The target was a response regulator from Nostocales, possibly just one domain of the protein.

Target sequence: MKKQNLERPRILIADDEENYRNLLTLILDNQGWKVSQASNGKEAIEKVLSLQPDLLILDYRMPGLTGAQVYRYLQLNGINLPVVLVSSEFELQKLASSLGIVHFLNKPFDIQDLLTMIQSAYDNFLIKQ

Starting nanobody (VHH), numbered sequentially along the chain: QVQLQESGGGLVQAGGSLRLSCAASGSGFLGMRTGWYRQAPGKEREFVAGIDFVDRTDYADSVKGRFTISRDNDTVYLQMNSLKPEDTAVYYCAALVFFRDDDGAPEEYWGQGTQVTVSS

This is the structural model for those sequences.
């Protein structure tokens, strides 16, 4: 146990909707996460690399790169972290399956479902380490 | 469709320098990663250097400290300094690209190659 290096787990929210990111930030900070935001796919990749978050909430539709393309970049570069894919996209389950993502939510969703999904993704990743 | 065109190869004496260029042309694509590979006669093609969408670079051990990869828009450069006869090869540019609105795996494209010959 690291006595002086204990930190809140870090979460990165990658979504192009500012009000949505701000709402989630408020909620997740209250749940004990250190929250960072990205408004597009390039920024998401840059911040995954620089901040090394413990979990990524990844929207599918973003300027530049889609969430699918962001995820494929991470896979091809051997960057492993738990990801929760969120989208209003039709057939999100099919998209998630094609990427190998098991944690996903269709918008709109209840905040409790998001919190449960985040915890499941985080816990599942730690067990597999 | 993406087309990659290498240029800048040629004959140089050991200890000299060359700068290779790889220009990408086409529409509707985003370059995820671009790299240089080389193939000497009778040998397997080997990785030389790569640069990705966020400018992360990596190099084969055999060229570290002598070669530098960089990018300016759709053109990727390889500055080759302190060249040795064992650097003699055909140098290929290769890119992994995403096409707009395609969720599939990235597609790989290769240039035609440019000859680099280092004389002793």
């Amino acid at each position: 146990m690291k006595k002086q290096n204990l930190e809140r787990p870090r979460i990165l929210i990658a979504d192009d909707e500012e009000n949505y990111r701000n709402l989630l930030t408020l909620i997740l900070d209250n749940q004990g996460w250190k929250v960072s935001q990205a408004s597009n796919g390039k920024e998401a990749i840059e911040k995954v690399l620089s901040l090394q978050p413990d979990l990524l909430i990844l929207d599918y539709r973003m300027p530049g790169l889609t969430g699918a393309q962001v995820y494929r970049y991470l896979q091809l570069n051997g960057i492993n972290l738990p990801v929760v894919l969120v989208s209003s996209e039709f057939e999100l389950q099919k998209l998630a399956s094609s990427l190998g993502i098991v944690h996903f939510l269709n918008k709109p969703f209840d905040i409790q479902d998001l919190l449960t999904m985040i915890q499941s993704a985080y816990d599942n990743f730690l067990i597999k380490q | 469709q993406v087309q990659l065109q290498e240029s800048g190869g040629g004959l140089v004496q050991a200890g000299g320098s060359l700068r290779l260029s790889c220009a990408a042309s086409g529409s509707g694509f985003l370059g995820m990663r671009t790299g240089w590979y080389r193939q000497a006669p009778g040998k397997e093609r080997e990785f030389v250097a790569g640069i990705d969408f966020v400018d992360r670079t990596d190099y084969a051990d055999s060229v570290k400290g002598r070669f530098t990869i960089s990018r300016d828009n759709d053109t990727v450069y390889l500055q080759m300094n302190s060249l040795k006869p064992e650097d003699t090869a055909v140098y290929y540019c290769a890119a992994l690209v995403f096409f707009r609105d395609d969720d599939g795996a990235p597609e790989e494209y290769w240039g035609q190659g440019t000859q680099v010959t280092v004389s002793s």

Every structure here, and every gain, loss or tie in binding, was computed rather than measured.

The first mutant changed the nanobody's Asp102 to Leu, which was predicted to impair binding. This CDR3 aspartate had hydrogen-bonded through the backbone to target Gln69, and with leucine the complex could not be modelled reliably. Leucine has the same backbone groups, so that bond alone did not explain the loss. The starting design remained the incumbent.

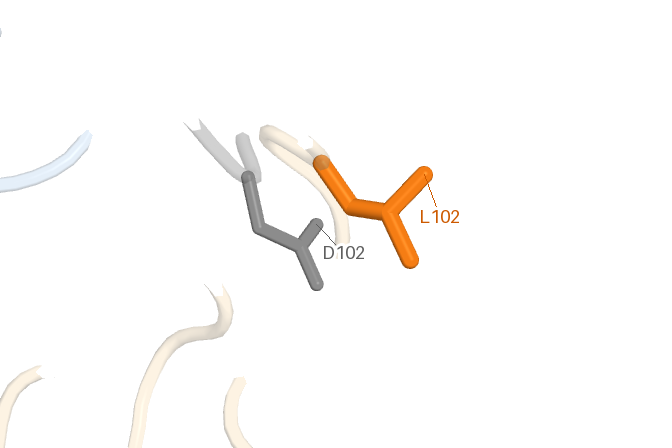
Asp102 to Leu, with the old side chain gray and the new one orange; target residues, blue in these close-ups, are too distant to be drawn here. Each close-up shows one of several predicted models, with close polar atoms joined by dashes; the description keeps to bonds found in a majority of the models.

Combining Met32 to Tyr, Asp52 to Val, Phe98 to Gln and Asp102 to Asn was expected to hurt binding badly. Met32 had rested on the target's Tyr73 and Leu76, Asp52 had hydrogen-bonded to that tyrosine, and Phe98 had lain against target Gln69 and Arg72. With all three CDRs altered and no dependable pose, no single mutation could be blamed.

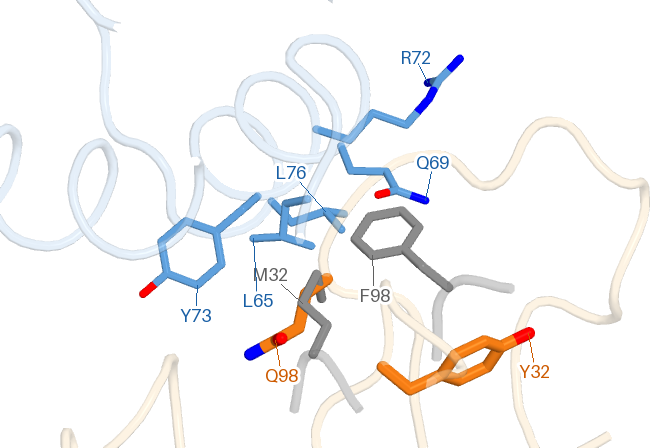
Met32 to Tyr and Phe98 to Gln, laid onto the earlier pose beside target Leu65, Gln69, Arg72, Tyr73 and Leu76.

Met32 to Ile, in CDR1, was predicted to strengthen binding greatly, and this mutant became the incumbent. The shorter, branched side chain only grazed the target's Tyr73 and Leu76, but the nanobody's Phe53 gained packing against target Ile45 and Tyr73. Less reach at position 32 may have let CDR2 settle more snugly. The gain came even though framework Arg71 now sat near a like charge, target Lys42.

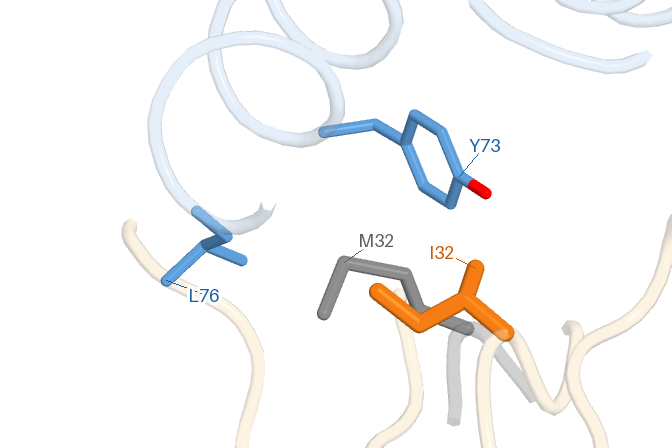
Met32 to Ile, with target Tyr73 and Leu76.

Changing Phe53 to Leu in CDR2 was predicted to weaken binding. The ring had spanned the target's Lys42, Ile45, Leu65 and Tyr73, whereas leucine reached only the last two. The nanobody's Ile32 picked up Tyr73 and its Val54 picked up Ile45, apparently without making up for the lost coverage.

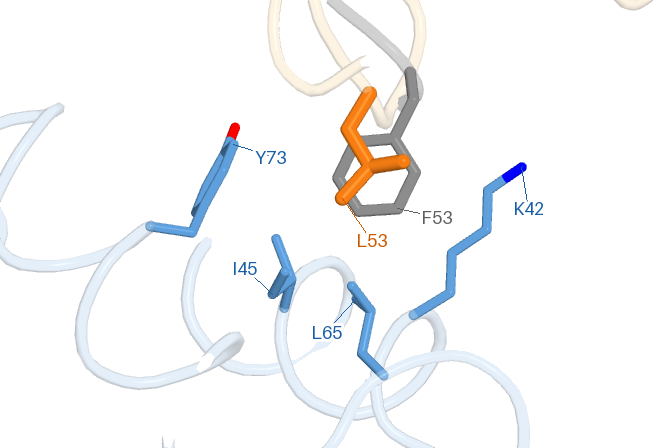
Phe53 to Leu, with target Lys42, Ile45, Leu65 and Tyr73.

A CDR3 mutant carrying Phe98 to Met, Asp101 to Asn, Asp103 to Glu and Gly104 to Ala was predicted to impair binding severely. Asp101 had formed a salt bridge with target Arg61, which a neutral amide cannot do. Asp103 had hydrogen-bonded to the target's Tyr60 and Thr66, and both it and Gly104 had made backbone bonds to target Arg72. Small changes may have added up in this closely fitted loop, but the pose was too uncertain to tell.

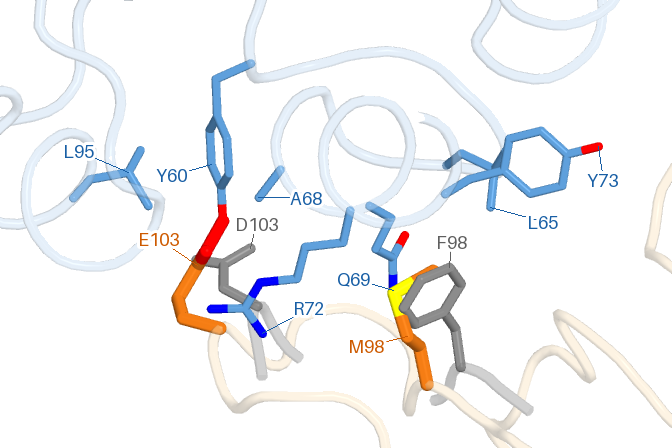
Asp103 to Glu and Phe98 to Met, with target residues including Tyr60, Ala68, Gln69, Arg72 and Leu95.

Together, Phe53 to Asp, Phe98 to Leu, Asp102 to Ser and Gly104 to Leu were expected to hurt binding considerably. The mutant gave up two rings that had packed around target Leu65, put a charge on a largely nonpolar patch, and replaced a flexible glycine. Any of these could have contributed, and no trustworthy pose emerged.

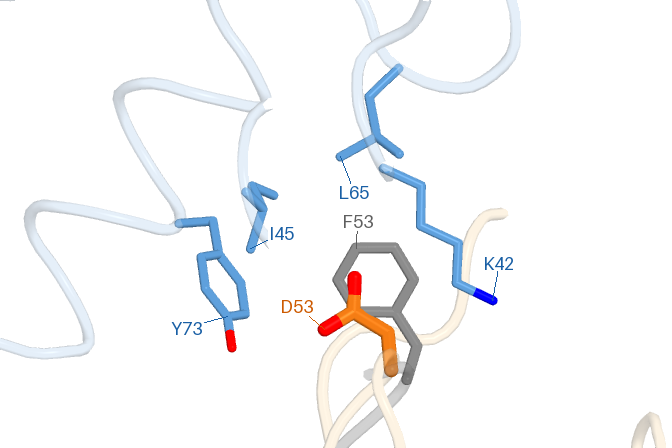
Phe53 to Asp, laid onto the earlier pose beside target Lys42, Ile45, Leu65 and Tyr73.

Next came Arg56 to Ile, Phe98 to Leu, Phe99 to Arg and Asp102 to Ala, a set predicted to weaken binding sharply. Arg56 had leaned on target Leu49, while Phe99 and Asp102 had both made backbone hydrogen bonds to target Gln69. The mutations also made CDR3 more positive near target Arg72, a plausible liability, though the binding mode was left unresolved.

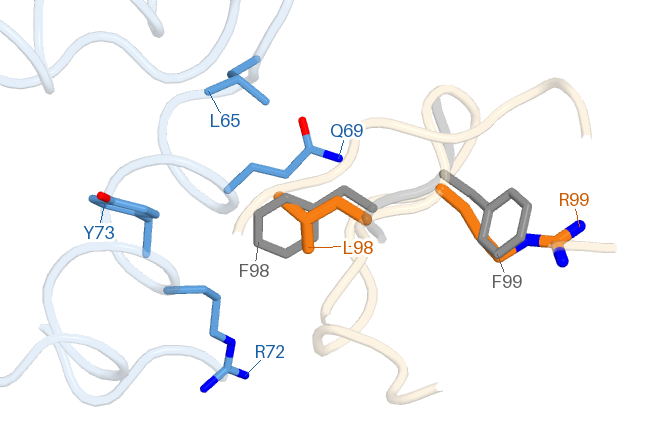
Phe98 to Leu and Phe99 to Arg, with target Leu65, Gln69, Arg72 and Tyr73.

On its own, Phe98 to Gly was predicted to impair binding drastically. The ring had covered the target's Leu65, Gln69 and Arg72, and without it the nanobody found no convincing placement. Glycine both removes that surface and loosens the backbone, which suggested that Phe98 served as an anchor for CDR3.

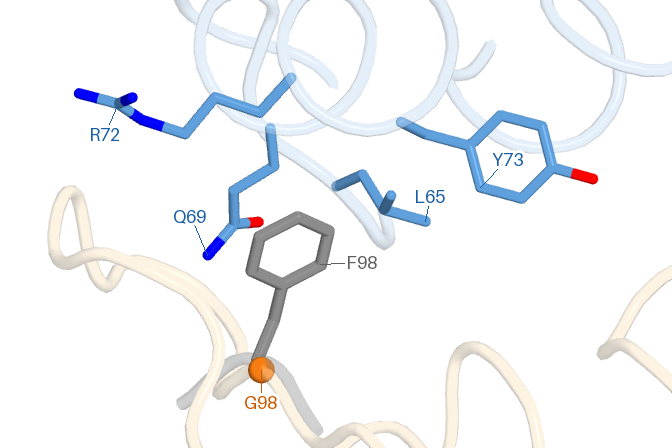
Phe98 to Gly, laid onto the earlier pose beside target Leu65, Gln69, Arg72 and Tyr73.

Pro106 to Lys was expected to hurt binding a great deal. The proline had sat against target Leu76, and the lysine mutant could not be placed with confidence. A flexible, charged residue probably suited that leucine poorly, and CDR3 also lost proline's backbone restraint.

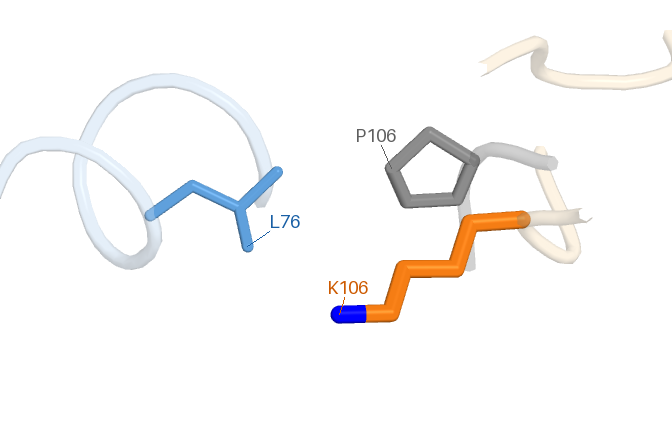
Pro106 to Lys, with target Leu76.

In CDR2, Asp52 to Tyr was predicted to weaken binding greatly. The hydrogen bond to target Tyr73 disappeared, and the new ring merely brushed that residue and target Asn77. The nanobody's Phe53 also lost Tyr73 and its Val54 traded target Lys42 for Ile45, as though the added bulk had displaced the loop.

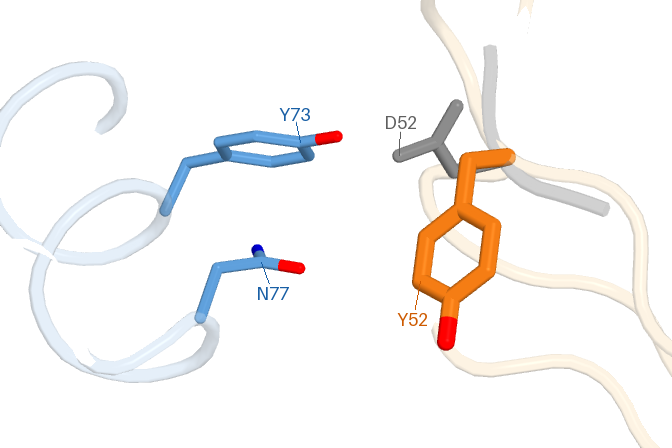
Asp52 to Tyr, with target Tyr73 and Asn77.

The more conservative Asp52 to Asn was also predicted to impair binding severely. Asparagine kept the hydrogen bond to target Tyr73, so the contacts offered no clear explanation. Both single mutations at this position removed a carboxylate, which may be a better partner for the tyrosine hydroxyl than a neutral group.

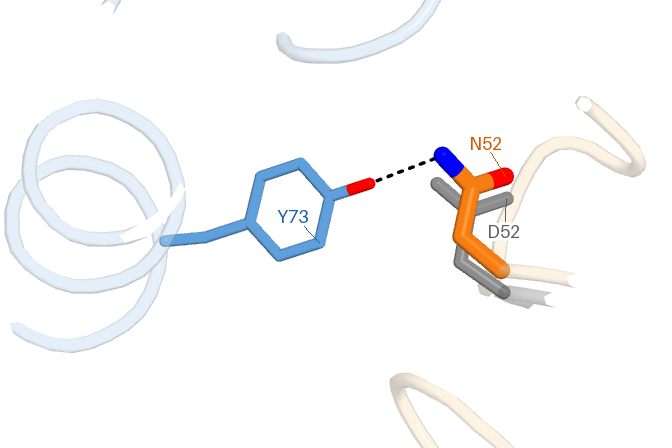
Asp52 to Asn, with target Tyr73.

Switching Asp103 to Phe was expected to hurt binding heavily. Besides its hydrogen bonds to the target's Tyr60, Thr66 and Arg72, the aspartate had packed against Tyr60, Ala68 and Leu95, of which phenylalanine kept only Leu95. The nanobody's Asp102 took over the bond to Tyr60 but let go of target Gln69, and its Phe98 left target Leu65. The site seemed to need a small hydrogen-bond acceptor.

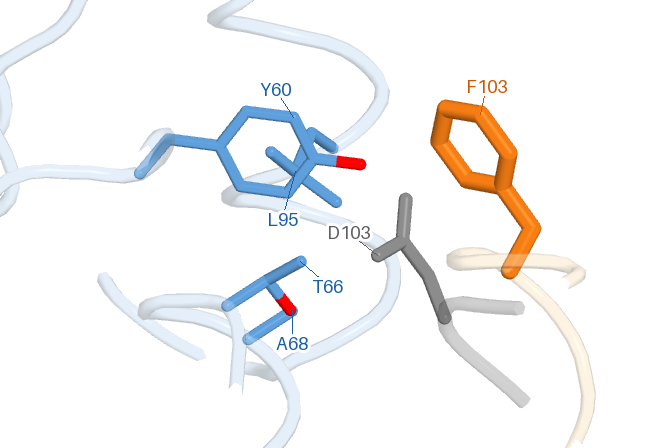
Asp103 to Phe, with target Tyr60, Thr66, Ala68 and Leu95.

Val54 to Ile was predicted to leave binding essentially unchanged, so the incumbent stayed. Both side chains lay against the target's Lys42 and Glu46, and the extra carbon found no new partner.

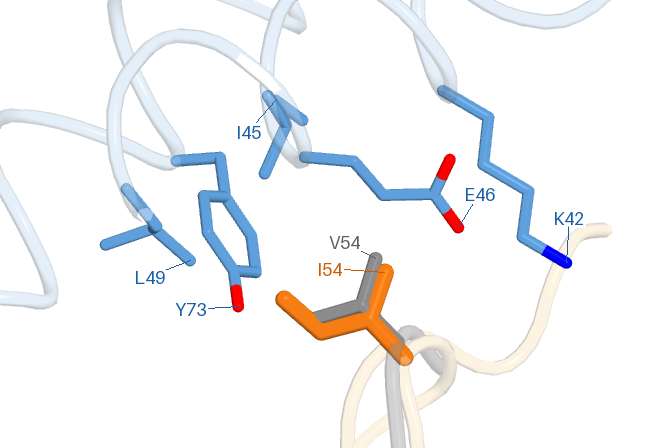
Val54 to Ile, with target Lys42, Ile45, Glu46, Leu49 and Tyr73.

Back in CDR1, Leu30 to Thr was predicted to improve binding and was carried forward. Threonine kept the packing on target Leu65, so a smaller, more polar residue appeared sufficient there. The nanobody's Ile32 also settled onto target Tyr73, but it had done so in poorer mutants too, making this at best a partial explanation.

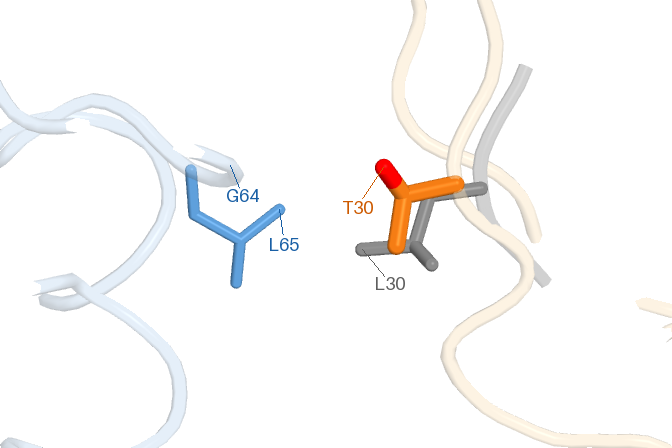
Leu30 to Thr, with target Gly64 and Leu65.

The combination of Phe53 to Ala, Phe99 to Ile, Asp103 to Lys and Pro106 to Met was predicted to weaken binding drastically. It cut away the CDR2 ring, removed the proline on target Leu76 and reversed the charge beside target Tyr60 and Arg72. Without a credible pose, these effects could not be separated.

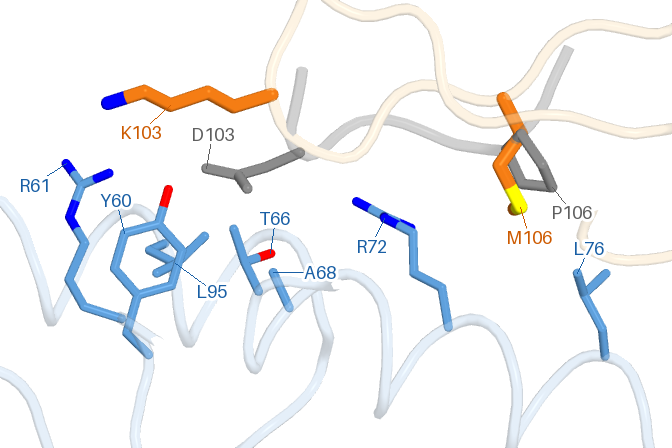
Asp103 to Lys and Pro106 to Met, laid onto the earlier pose beside target residues including Tyr60, Arg72 and Leu76.

A mutant with Gly31 to Ile, Phe53 to Ile, Phe99 to Trp and Ala105 to Trp was expected to help binding, and it replaced the incumbent. Where Ala105 had scarcely reached target Arg72, tryptophan spread across the target's Arg72, Gln75 and Leu76, a helical surface well suited to a broad ring. Trp99 kept the backbone bond to target Gln69, and position 31 still had no steady contact. Ile53 held only target Lys42 and Tyr73, but Ile32 and Val54 picked up target Leu65 and Ile45 respectively. Asp103 lost its bond to target Thr66. The new packing by Trp105 was a plausible source of the gain, although none of the four mutations was tested alone.

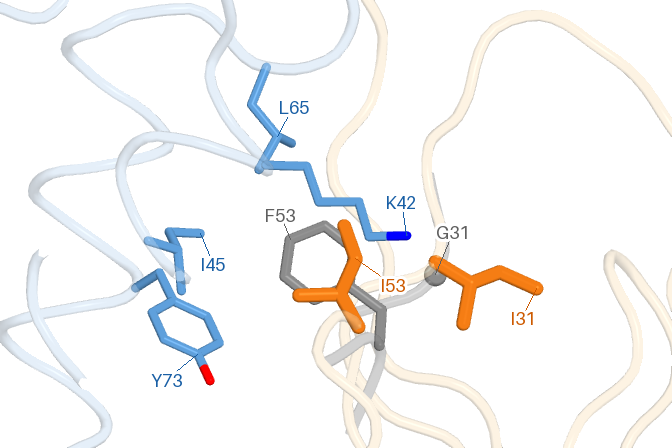
Phe53 to Ile and Gly31 to Ile, with target Lys42, Ile45, Leu65 and Tyr73.

Bringing together Thr30 to Val, Phe98 to Trp, Asp102 to Leu and Asp103 to Asn was predicted to impair binding greatly. Val30 and Trp98 both loosened from target Leu65, and Leu102 lost the backbone bond to target Gln69. Asn103 kept its backbone bond to target Arg72 but exchanged the site at target Tyr60 for Ser98. Ile32 lost its packing as well, suggesting a wider shift that could not be pinned on one mutation.

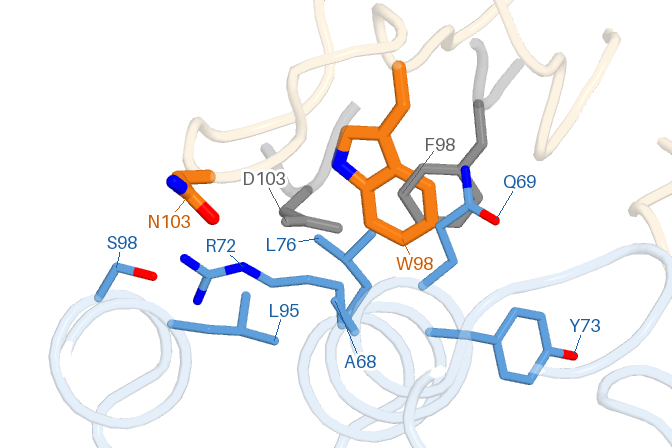
Asp103 to Asn and Phe98 to Trp, with target residues including Ala68, Gln69, Arg72, Leu95 and Ser98.

The best design overall therefore carried Thr30, Ile31, Ile32, Ile53, Trp99 and Trp105. It was predicted to bind far better than the starting nanobody, with a confidently modelled interface.

Final sequence: QVQLQESGGGLVQAGGSLRLSCAASGSGFTIIRTGWYRQAPGKEREFVAGIDIVDRTDYADSVKGRFTISRDNDTVYLQMNSLKPEDTAVYYCAALVFWRDDDGWPEEYWGQGTQVTVSS

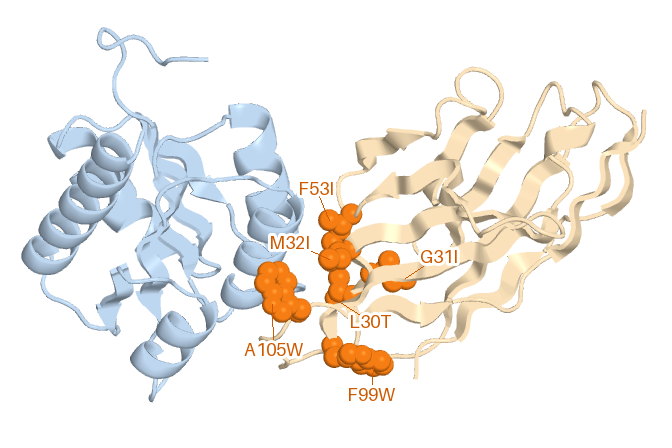
The final complex, with the target pale blue, the nanobody pale orange and side chains that differ from the start as orange spheres.

Against this target, the predictions favored nonpolar packing held in place by two aspartates. In the nanobody, Asp52 bonded to target Tyr73, and Asp103 fitted among target Tyr60, Ala68 and Leu95. CDR3 did best with Phe98 across target Leu65, Gln69 and Arg72, Pro106 on target Leu76, and backbone bonds from positions 99 and 102 to target Gln69. A large aromatic at 105 was promising, though supported only in combination.

In CDR1, compact branched residues were preferred, with Thr30 and Ile32 around target Leu65 and Tyr73. CDR2 called for nonpolar cover of target Lys42, Ile45 and Tyr73. Position 54 took valine or isoleucine, while at 53 phenylalanine beat leucine and isoleucine succeeded only alongside other mutations. The predictions argued against neutralizing Asp52, putting a bulky ring at 52 or 103, stripping the side chain from 98, placing lysine at 106, or swapping Asp102 for leucine even though its contact ran through the backbone.